Nanobody designs against a DUF736 family protein

The starting design was a nanobody of 125 residues, modelled against a DUF736 family protein or possibly one domain of it.

Target sequence: MSQIGSFTLSNDGTYTGTIKTLAIDAKARLVPSDPAATSDKAPDLRVIVSGVEIGAAWRRTSKEDRTYHSAKLDDPSFSAPIYANLFEGDDGKYALIWSR

Starting nanobody: QVQLVESGGGLVQAGGSLRLACIASGRTSSIRATAWFRQAPGKEREFVAAIATRGSRTYYGESVKGRFTISRDNAKNTVYLQMNRLKPEDTAVYFCAARDISILVYDYEELYYFWGQGTQVTVSS

A model of the two together, with the target as the first chain:
Amino acid sequence: MSQIGSFTLSNDGTYTGTIKTLAIDAKARLVPSDPAATSDKAPDLRVIVSGVEIGAAWRRTSKEDRTYHSAKLDDPSFSAPIYANLFEGDDGKYALIWSR
Amino acid sequence: QVQLVESGGGLVQAGGSLRLACIASGRTSSIRATAWFRQAPGKEREFVAAIATRGSRTYYGESVKGRFTISRDNAKNTVYLQMNRLKPEDTAVYFCAARDISILVYDYEELYYFWGQGTQVTVSS
């Protein structure tokens, strides 16, 4: 068990869904960053949970040459940041998978 | 809970063949993918092959493509790894792993929650 979210991708590049753990049960969106950002360290997605930006995600490529996103979520209510990956599922949705 | 037990390891000469089996028990209906990983002494664990439960799609690491074949027998809850044209470089402990998530990345060992204890394969020249 390590899936903490499920998302649907819209044509504008926004992922919409929910994050659910023992402590979190909230609507969430992963929204494309401003295209004017030019840093190679700038995130590709901003993570919005219940209307509050709590994190960011960066585009990565797996060893099989599949694109995914690495996300970091952090909020004063967390004892530590949550690290997770957003992977495409075989059902056309996207799974947010907590890193162990 | 899902438990995995590997079998079929052993000593084989280069150029030979060996068939590994991974027998699953417990809540096997929750399995969405099964994979083989291998680890040689002093090396990082390496992805070998995976099979998705739905669609029976198969995936192979570059070093074994064309030589190894992964397959599944659902009636026996068993996943097989047919290893042909074995080389000394294939010498390793082979681990069966399974997961209950449906995602299209198969080569990240962190994504597999259930693991067997491994079976030794030794390929002599």
């Amino acid at each position: 068990m390590s899936q903490i979210g499920s998302f649907t991708l819209s044509n504008d590049g926004t992922y919409t869904g929910t994050i659910k753990t023992l402590a979190i049960d909230a609507k969430a969106r992963l929204v494309p960053s401003d295209p004017a950002a030019t840093s190679d360290k700038a995130p590709d997605l901003r993570v919005i949970v219940s209307g509050v930006e709590i994190g960011a995600a960066w585009r990565r490529t797996s060893k099989e040459d599949r694109t995914y996103h690495s996300a970091k979520l952090d909020d004063p209510s967390f004892s530590a940041p949550i690290y997770a990956n957003l992977f495409e599922g075989d059902d056309g949705k996207y799974a947010l998978i907590w890193s162990r | 809970q899902v438990q995995l037990v590997e079998s079929g390891g052993g000593l084989v000469q280069a150029g030979g063949s060996l068939r590994l089996a991974c027998i699953a028990s417990g809540r096997t209906s929750s399995i969405r993918a099964t994979a083989w990983f291998r680890q040689a002494p002093g090396k990082e664990r390496e992805f070998v092959a995976a099979i998705a439960t739905r669609g029976s799609r198969t995936y192979y690491g570059e070093s074994v493509k064309g030589r190894f074949t992964i397959s599944r027998d659902n009636a026996k809850n068993t996943v097989y790894l047919q290893m042909n044209r074995l080389k000394p470089e294939d010498t390793a402990v082979y681990f069966c792993a399974a997961r209950d998530i449906s995602i299209l990345v198969y080569d990240y060992e962190e994504l597999y929650y259930f693991w067997g204890q491994g079976t030794q394969v030794t390929v002599s020249s």

Residues are numbered sequentially along each chain, without an antibody numbering scheme. All structures and binding outcomes here are predictions, with no affinity measurements behind them.

The nanobody sat on the target through CDR3. Its I103, V105, Y108 and L111 gathered around the target's strand residue F87, and Y108 also hydrogen-bonded to the target's Y68. Binder I101 lay against target I97, while binder L104 paired backbone to backbone with target E88. Binder Y106 and D107 met the target's K63–E64 loop, which put the acidic D107 near the acidic E64. Each new design was built on, and compared with, the best so far, called the working design.

1. S102→F and D107→L together gave a predicted loss. In CDR3, S102 had grazed the target's G89 and D90, and D107 had rested against K63 and E64. The new design could not be placed with confidence. Both changes put hydrophobic groups beside charged loops, a plausible mismatch, but their effects could not be separated.

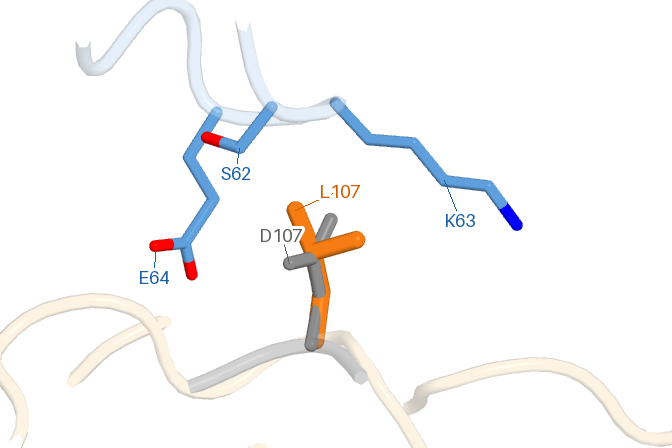
D107→L laid onto the earlier design's pose near target S62, K63 and E64, with the old side chain gray, the new one orange and target residues blue. The close-ups each come from a single predicted structure, whose polar contacts are dashed; only those that persist from model to model count as bonds in the text.

2. I103→M also brought a predicted loss. Isoleucine had packed against the target's F87, whereas the methionine design had no reliable pose. Methionine is hydrophobic too, but its long, flexible chain may have braced CDR3 less well than a branched one.

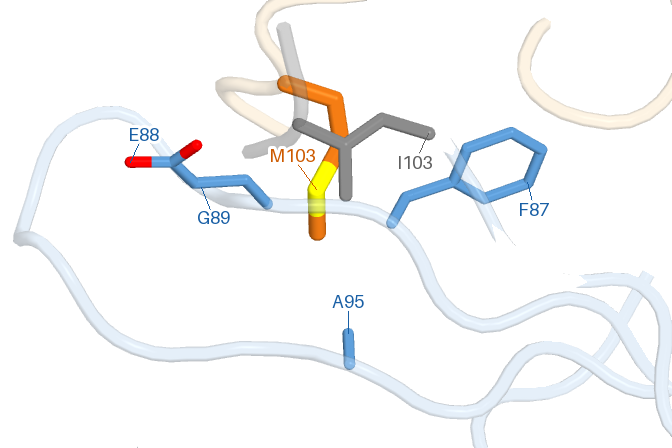
I103→M beside target F87, E88, G89 and A95.

3. Y108→L produced a large predicted gain and became the working design. Leucine kept the packing on the target's Y68 and F87, giving up the tyrosine's hydrogen bond to Y68 and its contact with S62. Elsewhere, binder Y106 lost its backbone hydrogen bond to target E64, but binder D107 gained a hydrogen bond to target S62, and framework residue F47 reached E64. The smaller side chain probably let the binder settle more comfortably against the aromatic pair.

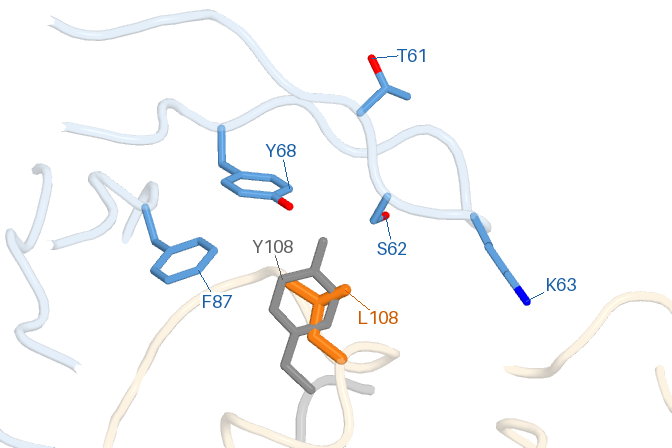
Y108→L with target T61, S62, K63, Y68 and F87.

4. Combining I103→F with V105→Y led to a large predicted loss. Both original residues had touched the target's F87, and with the replacements no dependable pose emerged. The added rings may have crowded this patch, although the design could not show which mattered more.

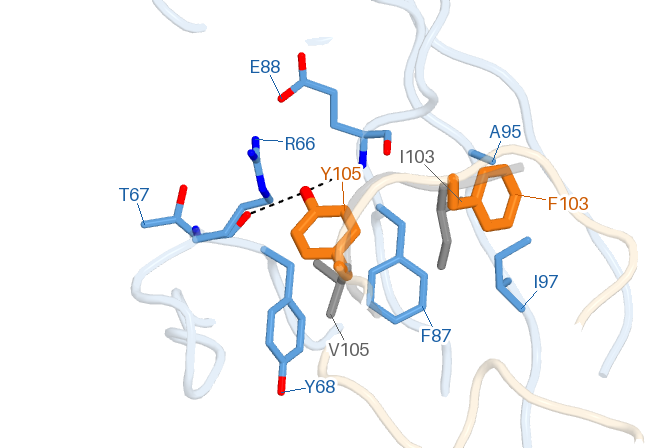
V105→Y and I103→F among target R66, T67, Y68, F87, E88, A95 and I97.

5. With Y113→F, late in CDR3, the prediction was a loss. Tyrosine had only brushed the target's M1, and phenylalanine packed against it. The closer contact did not explain the result.

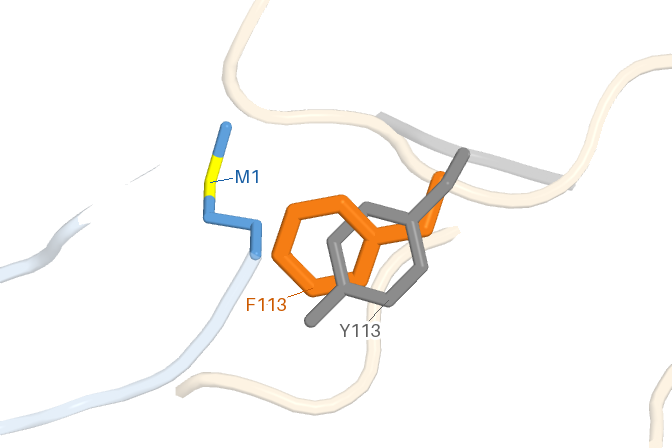
Y113→F next to target M1.

6. V105→Y on its own was a predicted loss. Valine had packed on the target's F87, while tyrosine spread across R66, T67, Y68, F87 and E88 and hydrogen-bonded to the backbone of T67 and E88. Binder I103 also reached target G89. However, binder F47 left target E64, L104 lost a backbone hydrogen bond to target R66, and D107 lost its bond to target S62. The ring seemed to make its contacts at its neighbours' expense.

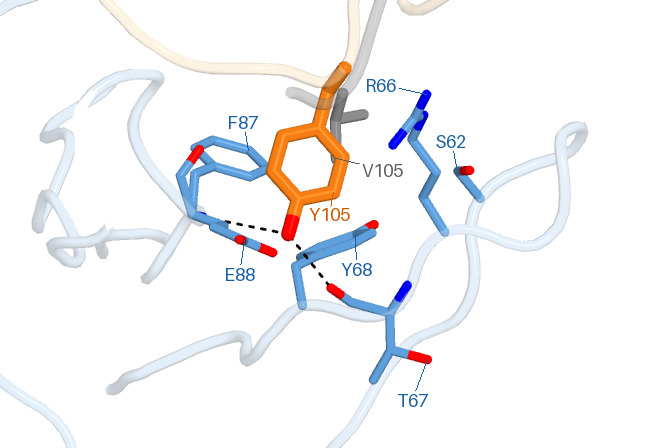
V105→Y with target S62, R66, T67, Y68, F87 and E88.

7. A large predicted loss followed D107→W. In the working design, aspartate hydrogen-bonded to the target's S62 and to the backbone of K63 and E64. The tryptophan design had no trustworthy pose. An indole cannot accept hydrogen bonds as a carboxylate does, and those bonds were probably worth more than relief from the like charge of E64.

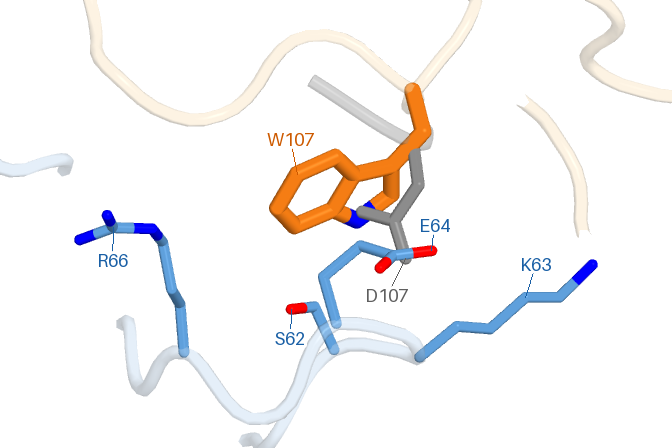
D107→W near target S62, K63, E64 and R66.

8. I103→L registered a predicted loss. Leucine still packed on the target's F87, but the adjacent binder residue, L104, lost its backbone hydrogen bond to target R66. Moving the side chain's branch away from the backbone may have altered the local shape of CDR3.

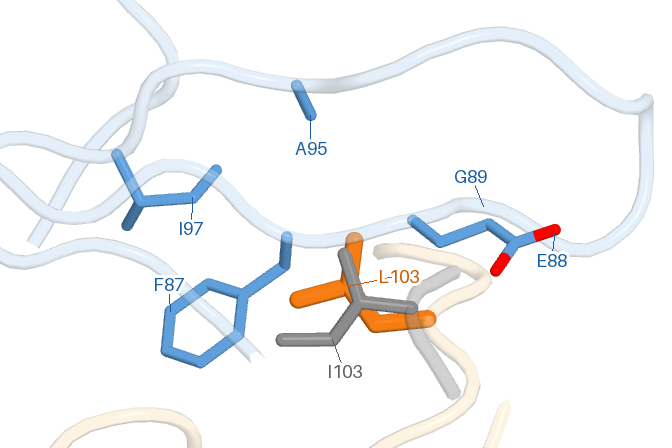
I103→L beside target F87, E88, G89, A95 and I97.

9. R54→H in CDR2, made with D107→E, came out as a predicted loss. Arginine had lightly touched the target's D90, and histidine held no lasting contact. Glutamate kept the hydrogen bonds to target S62 and the K63–E64 backbone, but binder F47 came away from E64. Either the longer acid or the missing positive charge near D90 could have been responsible.

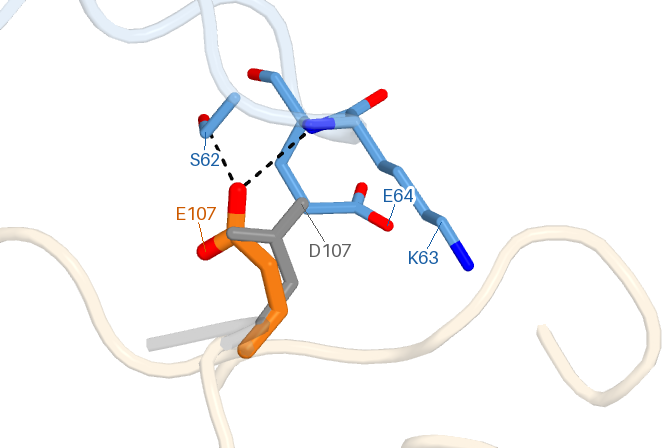
D107→E with target S62, K63 and E64.

10. For V105→S, the predicted loss was large. Valine's packing on the target's F87 gave way to a design whose placement was uncertain. Taken with the tyrosine result, this suggested that the position needed a compact hydrophobic group, with serine too small and polar to cover F87.

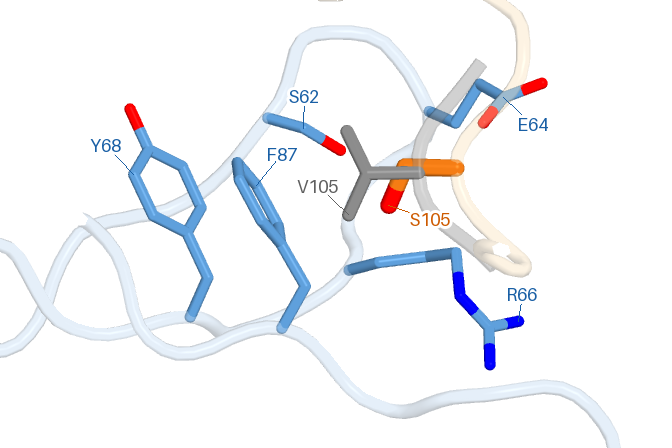
V105→S near target S62, E64, R66, Y68 and F87.

11. S102→K likewise caused a large predicted loss. Serine had just skimmed the target's G89 and D90, whereas lysine packed on D90 and formed a backbone-to-backbone hydrogen bond with it. No salt bridge appeared despite the opposite charges, and the contacts left the loss unexplained.

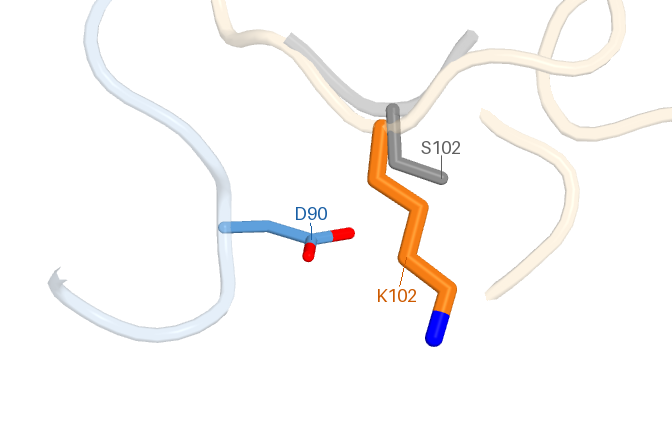
S102→K beside target D90.

12. Y113→I yielded a predicted gain and was carried into the working design. Isoleucine gave up the tyrosine's faint touch on the target's M1 and made no persistent contact of its own. Framework residue E44 gained a salt bridge with target K63, and packing on target R66 passed from binder L104 to V105. The benefit was probably indirect, perhaps through the way CDR3 lay without an aromatic ring here.

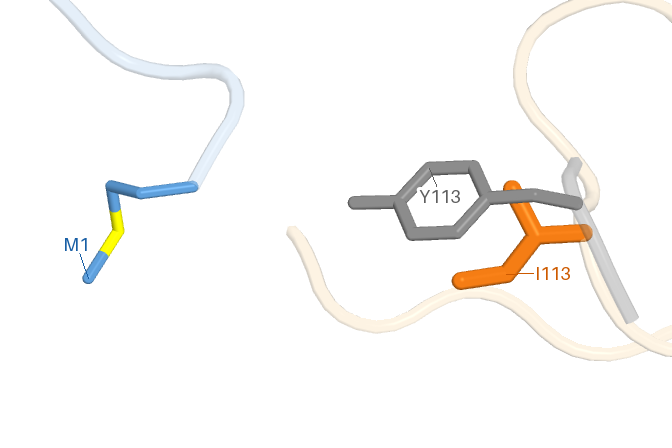
Y113→I near target M1.

13. G55→T and I103→V together made a predicted gain, and both joined the working design. In CDR2, glycine had held no stable contact, and threonine just reached the target's D90. Valine kept the packing on target F87 and, like isoleucine, branches close to the backbone. That shape may have suited the position, but neither change was tested alone.

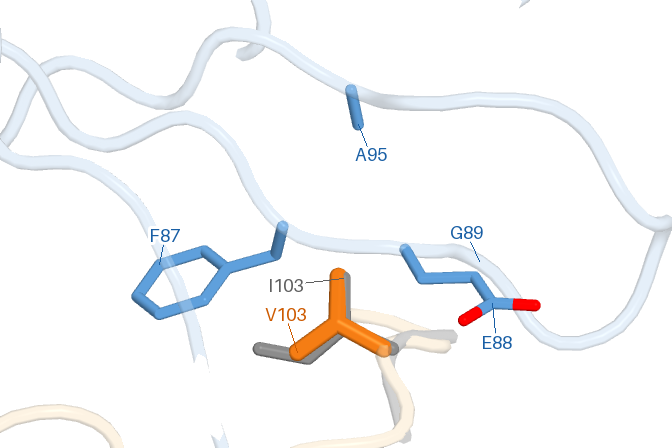
I103→V with target F87, E88, G89 and A95.

14. T28→I left predicted binding about level, and the working design kept threonine. Neither residue at this CDR1 position stayed in contact with the target, consistent with a site outside the interface.

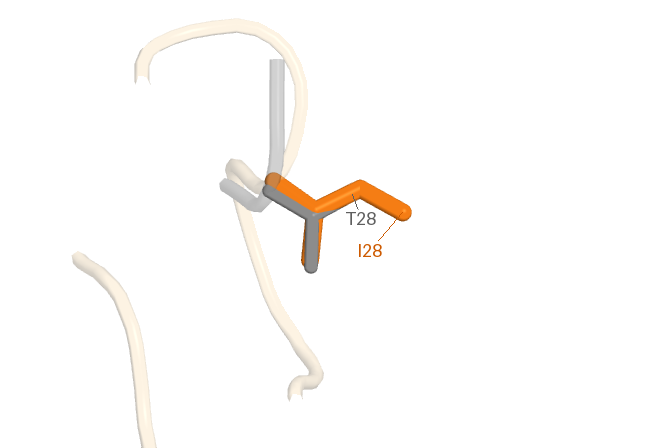
T28→I, with no target residue close enough to be drawn.

15. Pairing I101→F with Y106→P resulted in a large predicted loss. Phenylalanine packed on the target's M1 and I97, as isoleucine had. Proline touched target R66, where Y106 no longer had a steady partner. Binder L111 reached target M1, but binder R57 came near the like-charged target R66. Binder S102 exchanged the backbone pairing it now had with target D90 for another hydrogen bond to that residue. These shifts suggested a displaced loop, without isolating either change.

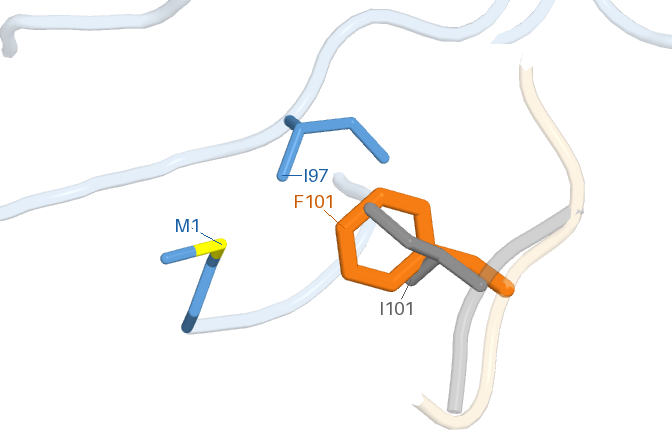
I101→F, from the paired design, beside target M1 and I97.

16. I101→F alone also gave a large predicted loss, so the proline was not needed for a drop of that kind. The ring again met the target's M1 and I97, and binder L104 and D107 picked up contacts with target R66 and K63, respectively. But binder F47 left target E64, and S102 again lost its backbone pairing with target D90. The bulkier side chain probably pushed the adjoining backbone out of position.

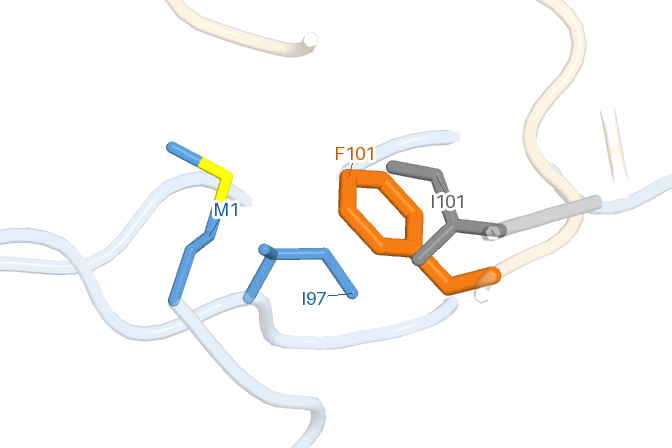
I101→F as a single change, with target M1 and I97.

The best overall was design 13, carrying G55→T, I103→V, Y108→L and Y113→I. It showed a large predicted gain over the start, with moderate confidence in the modelled interface.

Final nanobody: QVQLVESGGGLVQAGGSLRLACIASGRTSSIRATAWFRQAPGKEREFVAAIATRTSRTYYGESVKGRFTISRDNAKNTVYLQMNRLKPEDTAVYFCAARDISVLVYDLEELYIFWGQGTQVTVSS

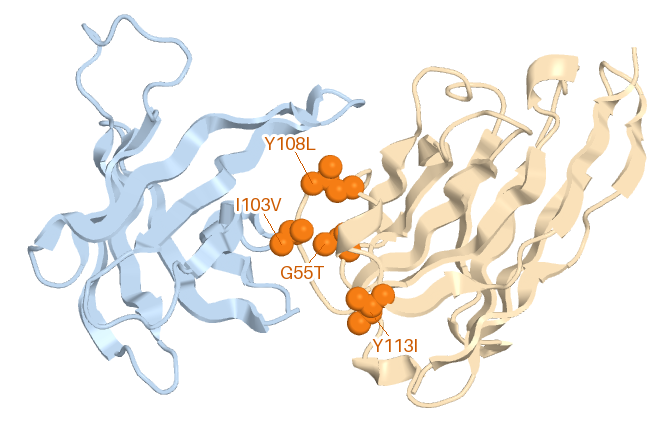
The whole final complex, with the target pale blue, the binder pale orange and the side chains that differ from the start as orange spheres.

The predictions favored compact aliphatic side chains over the target's F87 and Y68. On the binder, that meant valine or isoleucine at 103, valine at 105 and leucine at 108, with the unchanged L111 alongside. Isoleucine suited 101, against target M1 and I97, and also 113, just off the interface.

Around that core, the predictions favored keeping the polar contacts. Binder D107 hydrogen-bonded to target S62 and the K63–E64 backbone, L104 used its backbone to bind target R66 and E88, and the small S102 paired with target D90. In the final model, binder R54 formed a salt bridge with D90, and framework residues F47 and E62 met target E64.

The changes to avoid, by these predictions, were aromatic rings at binder positions 101, 105 and 107, methionine or leucine at 103, serine at 105, lysine at 102 and phenylalanine at 113. Extra contacts from a larger side chain did not by themselves improve predicted binding, and they often came with lost hydrogen bonds nearby.